Minibinder design against a Haloactinopolyspora alba protein

The target was a pyridoxamine 5'-phosphate oxidase N-terminal domain-containing protein from Haloactinopolyspora alba, possibly one domain of a longer chain.

Target sequence: MIPVSYVLEGSDLILATATRSRTMANVRATGRARVAIGSTDDVVMIDGQVAVVPVADMDPDTADAYAVVSHDPRVMPGFEYLRLAPSRIQVWNGFHEFGGRTVMADSQWLSRPVD

Starting binder, 94 residues: SVEEYEVISNLDFKGSKVRVELNVKLEGDKLKVEVLDVTSDSGANMAEFLKKLQELMKIVNEGGLTSAEQVKETVKNYFKEQGIKILSIKLEKN

Folding the sequences together gives this model.
């Protein structure tokens, strides 16, 4: 499980992970990621293309915003940012919701969620 | 002349199981510690935990430590001082 701290930059999610982690290795090999985020019993699953953004290249305002909600890769050795461009978003609402509800597919928000 | 170790911590942080893998690199007279991976069975409290981990990383890198065993003990003491339950902690040489 990827730590779920993130900020939004436009439609993209900005995350961070350790540069030597299995997560980073998978991102570099596939260019894709699936992340889970949640505020309570609900889970949001986000799939998309992902790019590594070196600490030196991250917009300072975005880096500041990230540091408010998580750690600060600028001062913590061994982390880099990830930019996730969502292509599919599914919402799992609590106990026993099979299949989830897809609210974005093919990088487009849906006007009616689908299963 | 380069030695590498891992400090592997399995923790209970506010009910979440958290695993932290640290790399300790000794190169000449320099010691550097970095996070290899942080994983958890829950995303709850991870923002809070990562802020604590950031503080720990500053302590171990700026503390003038000269051995991986000193890093392990510093890590162990930090988690204890923060009230984080240590399920296991070990040092391995790579």
């Amino acid at each position: 499980m990827i730590p779920v701290s993130y900020v939004l930059e436009g439609s993209d999610l900005i995350l961070a992970t350790a540069t030597r982690s299995r997560t980073m290795a998978n991102v570099r090999a596939t260019g894709r990621a699936r992340v889970a985020i949640g505020s309570t019993d609900d889970v949001v699953m986000i799939d998309g293309q992902v790019a590594v953004v070196p600490v030196a290249d991250m917009d300072p305002d975005t880096a500041d915003a990230y540091a408010v909600v998580s750690h600060d890769p600028r001062v913590m050795p061994g982390f880099e940012y990830l930019r996730l461009a969502p292509s599919r978003i599914q919402v799992w609402n609590g106990f026993h919701e099979f299949g989830g509800r897809t609210v974005m597919a093919d990088s487009q928000w849906l006007s009616r969620p689908v299963d | 002349s380069v030695e590498e170790y891992e400090v592997i911590s399995n923790l209970d942080f506010k009910g979440s199981k958290v695993r932290v893998e640290l790399n300790v690199k000794l190169e000449g007279d320099k010691l550097k510690v970095e996070v290899l991976d942080v994983t958890s069975d829950s995303g709850a409290n991870m923002a809070e935990f990562l802020k604590k981990l950031q503080e720990l990383m500053k302590i171990v890198n700026e503390g003038g430590l000269t051995s991986a065993e000193q890093v392990k003990e510093t890590v162990k003491n930090y988690f204890k001082e923060q009230g984080i339950k240590i399920l296991s902690i070990k040092l391995e040489k790579n």

The site comprised a short target helix (Ala67 to Val69), the following loop (Ser70 to Gly78), strand residue Phe79, the loop bearing Arg20 and Ser21, and the N-terminus. The binder met it with its third strand and first helix. All structures and effects on binding were computed, and none was tested experimentally. Every replacement was made on the binder's working design, the best version at that point.

Trial 1. Glu34Leu replaced a third-strand residue that formed a salt bridge with target Arg20 and lay against Pro77. Following this replacement, the binder was predicted to bind less tightly, and it was not kept. Leucine retained Pro77 but lost the salt bridge. A bulky hydrophobic group may have been a poor neighbor for the charged arginine.

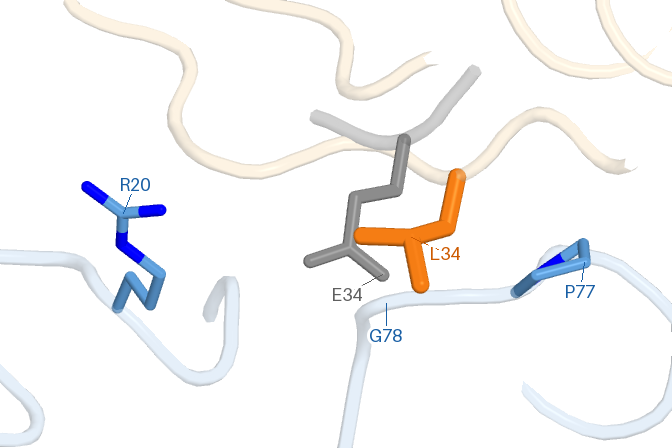
Glu34Leu near target Arg20, Pro77 and Gly78, with the old side chain gray, the new one orange and target residues blue. In every panel, a dashed line is a polar contact in that particular model; only those that persist from model to model count as bonds in the text.

Trial 2. Glu34Ser altered the same position, alongside Gly43Asp at a loop residue that grazed target Val4. The variant performed better in the predictions and became the working design. Ser34 kept target Pro77, and Asp43 reached Pro3. Binder Lys32 also met Pro77, and binder Val35 gained a backbone hydrogen bond to it. The salt bridge was thus dispensable here. Serine may have let the strand settle closer, though neither replacement was isolated.

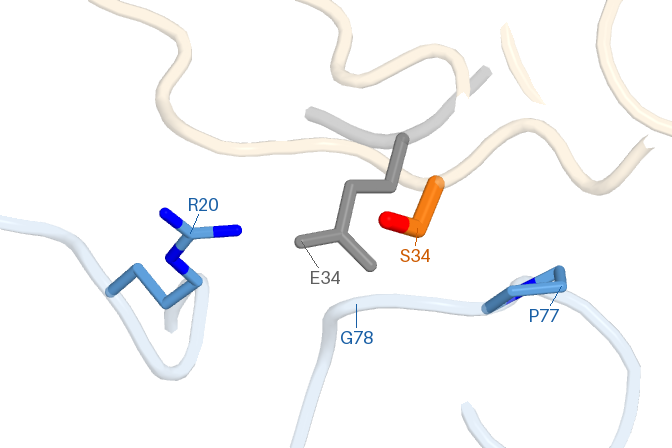
Glu34Ser beside target Arg20, Pro77 and Gly78.

Trial 3. Val38Leu enlarged a third-strand residue in marginal contact with target Phe79. It greatly weakened predicted binding and was dropped. Leucine made no consistent target contact. Valine's branching near the backbone favors strands, so the cost may have come through the binder's own structure.

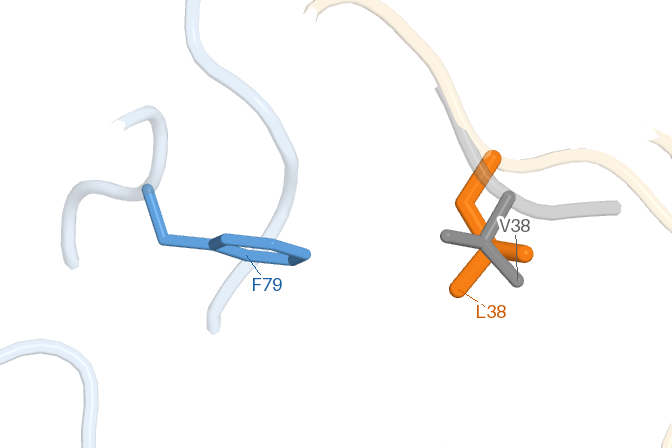
Val38Leu near target Phe79.

Trial 4. Leu36Glu, Gln54Glu and Val60Leu were combined. Strand residue Leu36 rested on target Arg20. In the helix, Gln54 touched target His71, Asp72, Val75 and Met76 and hydrogen-bonded to the Asp72 backbone, while Val60 had no stable contact. Modelled binding was looser, and the set was discarded. Glu36 gained a salt bridge with Arg20, but Glu54 lost His71 and binder Lys32 lost target Pro77. Leu60 stayed off the interface. A negative charge beside Asp72 may have contributed.

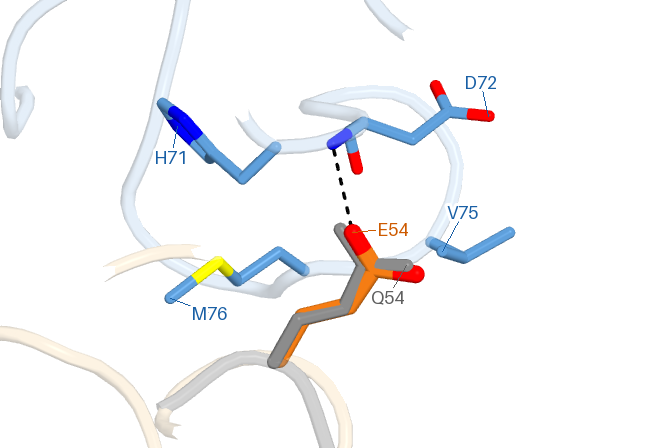
Gln54Glu among target His71, Asp72, Val75 and Met76.

Trial 5. Gln54Glu was paired with Ala47Ser, at a helix position skimming target Ser5, Val69 and Ser70. With both in place, predicted binding fell, and neither was retained. Ser47 hydrogen-bonded to Ser5, while Glu54 kept its backbone bond and again lost target His71. The shared replacement suggested that glutamate suited this acidic loop poorly, although it was never tried alone.

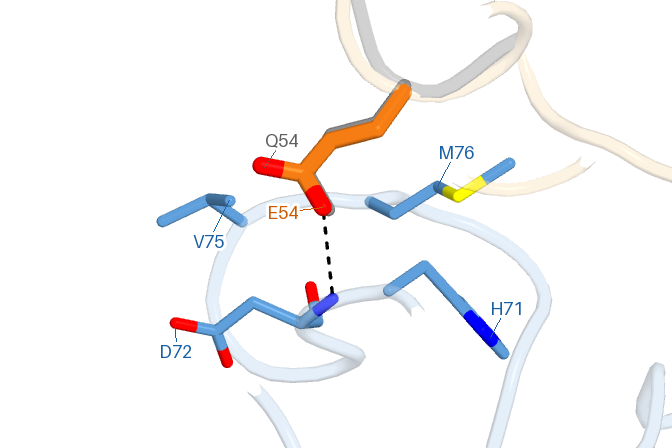
Gln54Glu with target His71, Asp72, Val75 and Met76.

Trial 6. Glu4Gln changed a first-strand residue with no lasting target contact, and Leu50Ala shortened a helix residue lying against target His71. Following these replacements, the binder was expected to bind far less tightly, and both were rejected. No reliable binding arrangement emerged. Removing hydrophobic bulk at position 50 was the likelier cause, but Glu4Gln could not be excluded.

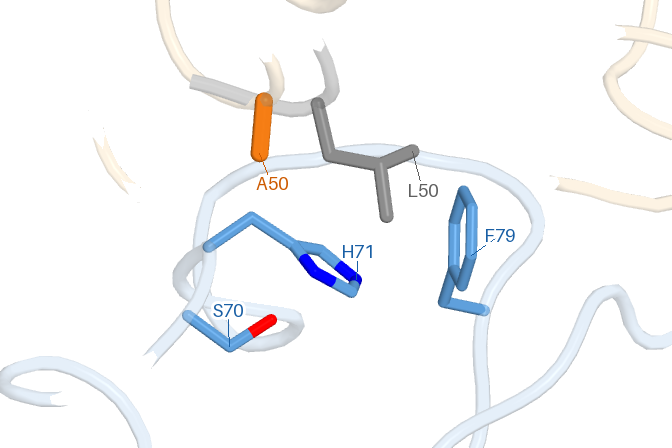
Leu50Ala near target Ser70, His71 and Phe79.

Trial 7. Val33Met, Val35Tyr and Lys51Tyr came together. In the strand, Val33 brushed target Pro77, while Val35 touched Phe79 and shared a backbone hydrogen bond with Pro77. Helix residue Lys51 lay against target Ser70 and hydrogen-bonded to the Ala67 and Ser70 backbones. The variant performed far worse in the predictions and was dropped. Its position on the target was uncertain. Tyrosine could not have reproduced lysine's charged bonding at the end of the target helix, though crowding in the strand was also plausible.

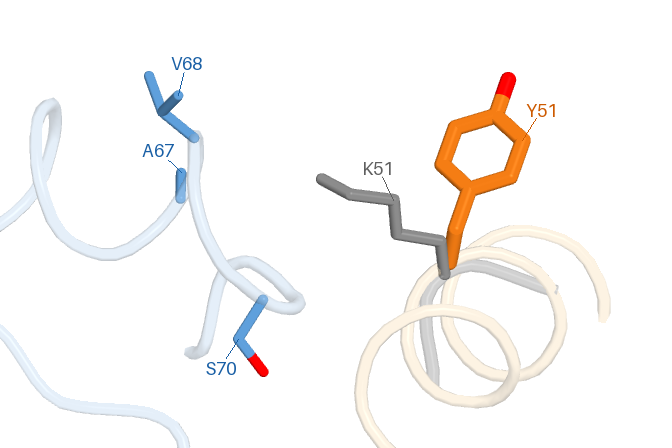
Lys51Tyr, laid onto the earlier design's pose, beside target Ala67, Val68 and Ser70.

Trial 8. Val35Phe was tried alone, at the strand position adjoining target Pro77 and Phe79. It sharply weakened predicted binding and was not kept. Again the complex could not be modelled with confidence. An aromatic ring was probably too large for this space, which could also account for the tyrosine variant.

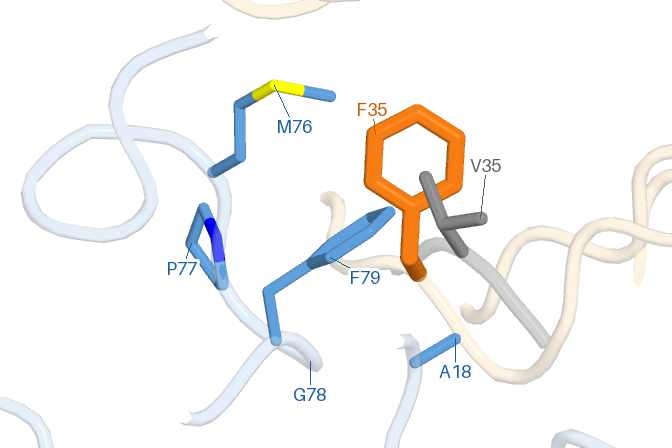
Val35Phe among target Ala18, Met76, Pro77, Gly78 and Phe79.

Trial 9. Asn61Met replaced a helix residue that only just reached target Pro77. Modelled binding was tighter, and this became the working design. Met61 settled against Pro77, while binder Lys32 lost its contact there. A flexible nonpolar chain probably suited the proline ring better than a short polar amide.

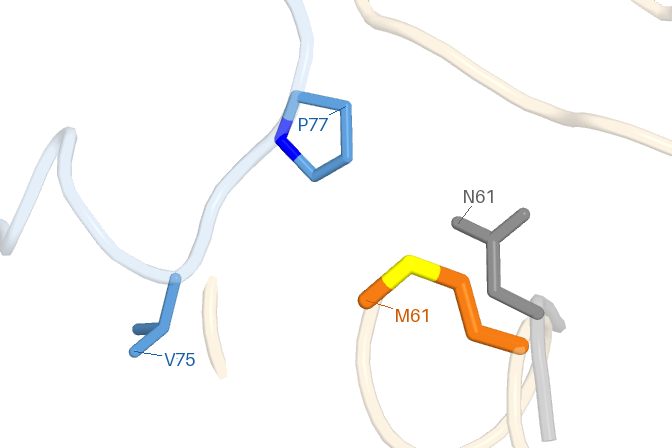
Asn61Met near target Val75 and Pro77.

Trial 10. Asp37Val changed the strand residue resting on target Ser21. With it in place, predicted binding fell steeply, and aspartate was retained. No dependable placement was found. This polar edge may have needed a polar partner, but the single earlier contact did not explain so large a loss.

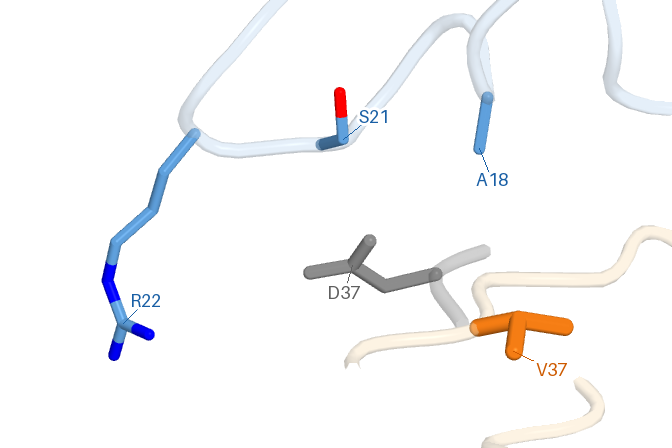
Asp37Val, laid onto the earlier design's pose, near target Ala18, Ser21 and Arg22.

Trial 11. Leu36Glu was tried alone, where leucine lay along target Arg20. Following it, the binder was predicted to bind less tightly, so leucine stayed. Glu36 touched Arg20 without forming a salt bridge, and binder Gln54 picked up target His71. Leucine probably covered the arginine's nonpolar stem better.

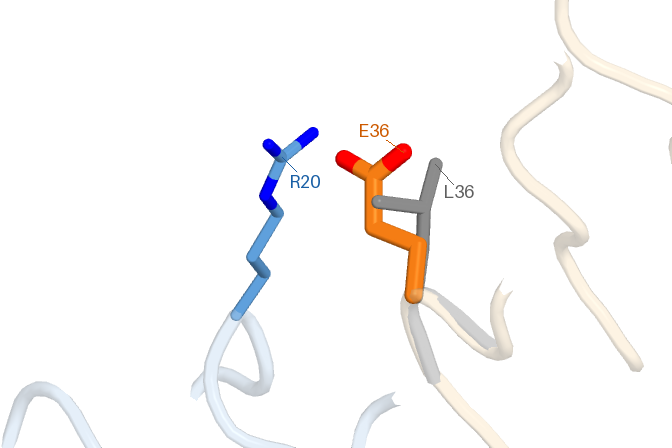
Leu36Glu beside target Arg20.

Trial 12. Leu26Phe, Asn45Gln and Met57Tyr were combined. Leu26 in the second strand and Asn45 in the helix had no regular target contact, while helix residue Met57 touched target Met76. The variant performed better in the predictions and became the working design. Tyr57 spanned Met76 and Pro77, and binder Met61 lost Pro77. Binder Val35 gained Met76, and binder Leu50 gained target Phe79. The ring may have filled this hydrophobic patch more fully, though Phe26 and Gln45, still off the interface, could have helped indirectly.

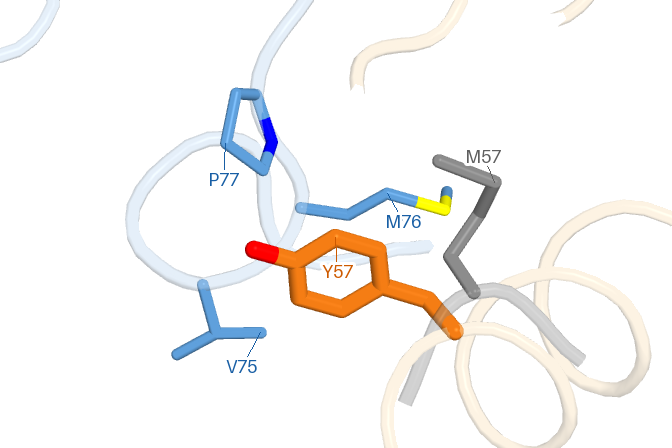
Met57Tyr beside target Val75, Met76 and Pro77.

Trial 13. Asp43Leu and Ala44Tyr altered the loop, and Leu53Val the helix. Asp43 by then only grazed target Ile2 and Val4, Ala44 had no persistent contact, and Leu53 touched target Met76. The set weakened predicted binding and was discarded. Leu43 met target Pro3, and Tyr44 lay against target Gly38, Ser39 and Thr40, hydrogen-bonding to the backbone of the last two. Binder Ala47 gained target Ser70, and Val53 kept Met76. The added contacts did not explain the loss, but the shorter valine may have filled the interface less well.

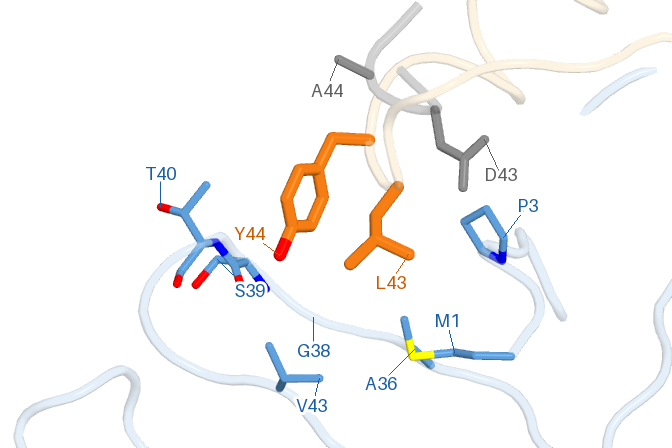
Ala44Tyr and Asp43Leu near target Pro3, Gly38, Ser39 and Thr40.

Trial 14. Leu36Phe and Leu50Met replaced the leucines lying against target Arg20 and against target His71 and Phe79, respectively. Modelled binding was much looser, and both leucines stayed. The new residues touched the same partners, so the contacts offered no explanation. Leucine's shape may have mattered at either position.

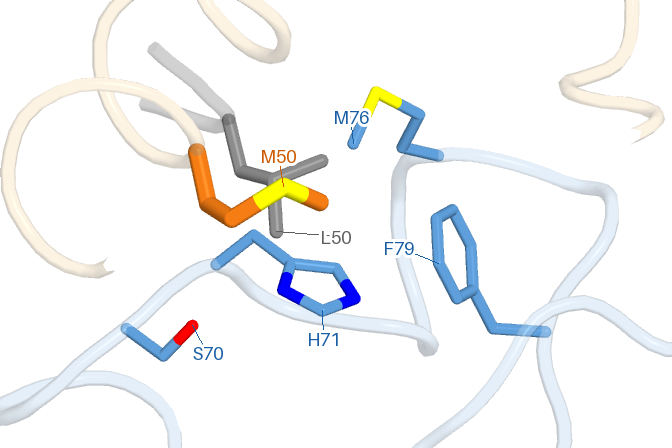
Leu50Met among target Ser70, His71, Met76 and Phe79.

Trial 15. Ala47Leu enlarged the helix residue that lightly touched target Ser5, Val69 and Ser70. With it in place, predicted binding fell sharply, and it was rejected. Leu47 pressed on Ser70, and binder Leu36 gained a backbone hydrogen bond with target Arg20. However, binder Lys51 lost its bond to the target Val68 backbone and its packing on Ser70, and binder Gln54 lost its packing on target Asp72. The extra bulk probably displaced the helix.

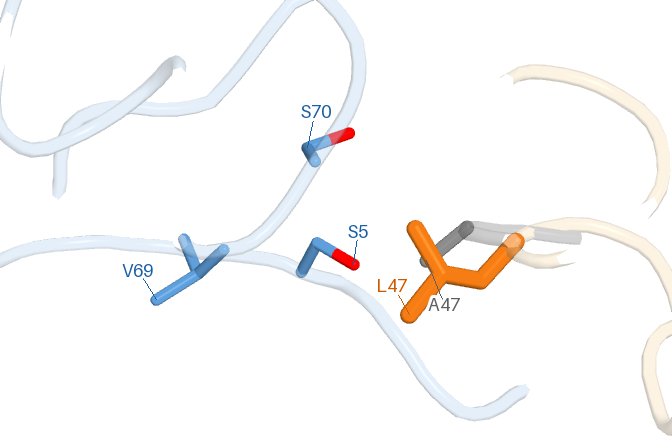
Ala47Leu near target Ser5, Val69 and Ser70.

Trial 16. Leu36Asp changed the residue on target Arg20, and Gln54His the one that hydrogen-bonded to the target Asp72 backbone and touched Asp72, Val75 and Met76. Following these replacements, the binder was expected to bind far less tightly, and neither was kept. Asp36 formed a salt bridge with Arg20, and His54 kept glutamine's contacts while adding target His71. Binder Lys51 gained target Val69 but lost its Ser70 backbone bond, and binder Leu50 lost target Phe79. The rigid ring may have shifted the helix, or aspartate may have weakened the strand.

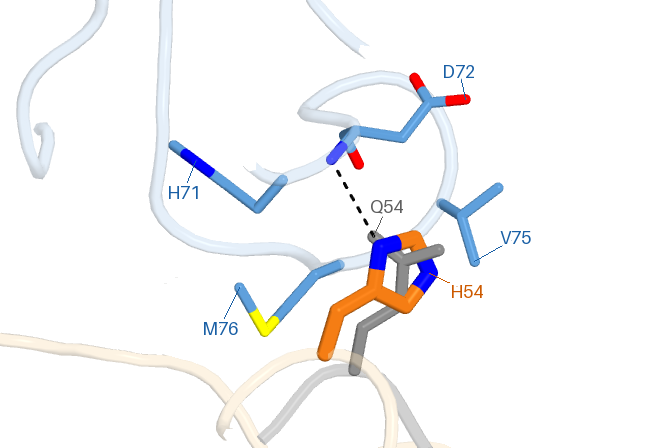
Gln54His among target His71, Asp72, Val75 and Met76.

Trial 17. Val33Pro replaced a strand residue at the fringe of target Pro77. The variant performed far worse in the predictions and was dropped. Pro33 held no target contact. Lacking a backbone amide hydrogen, proline probably disrupted the strand leading into the interface.

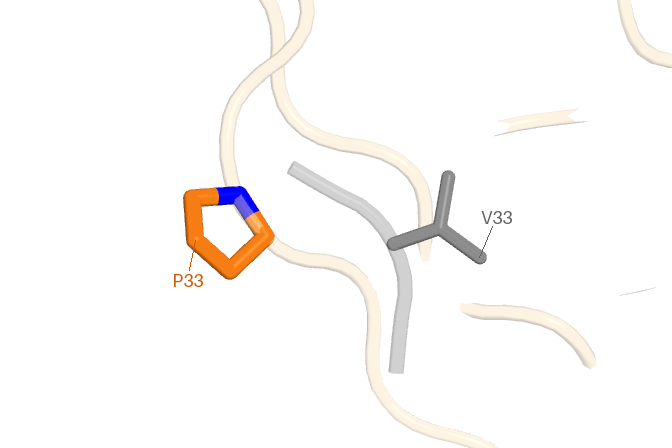
Val33Pro, with the old binder laid onto the new pose and no target residue close enough to draw.

The best design overall came from trial 12 and carried Leu26Phe, Glu34Ser, Gly43Asp, Asn45Gln, Met57Tyr and Asn61Met. It was predicted to bind far better than the starting binder, with a confidently modelled interface.

Final sequence: SVEEYEVISNLDFKGSKVRVELNVKFEGDKLKVSVLDVTSDSDAQMAEFLKKLQELYKIVMEGGLTSAEQVKETVKNYFKEQGIKILSIKLEKN

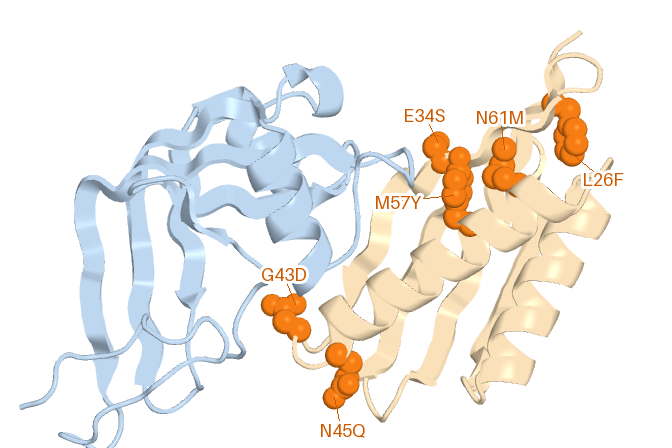
The final complex, with the target pale blue, the binder pale orange and side chains differing from the start as orange spheres.

The predictions favored nonpolar cover for target Met76, Pro77 and Phe79, supplied by binder Val35, Leu50, Leu53 and Tyr57. Methionine was preferred to asparagine at binder position 61, although its Pro77 contact did not persist. Along the binder strand, they favored small Ser34, compact Val35 with its backbone bond to Pro77, Leu36 against target Arg20, and polar Asp37 against target Ser21. Along the helix, they favored small Ala47, Lys51 bonding to the target backbone at Ala67, Val68 and Ser70, and neutral Gln54 bonding to the backbone of target Asp72. Support for Ser34, Leu50, Lys51, Leu53, Gln54 and Tyr57 came from combined replacements and was less certain.

The predictions argued against aromatic rings at binder position 35, leucine at 34, 38 or 47, valine at 37, proline at 33 and acidic residues at 36 or 54. Extra salt bridges and peripheral contacts did not by themselves ensure better predicted binding.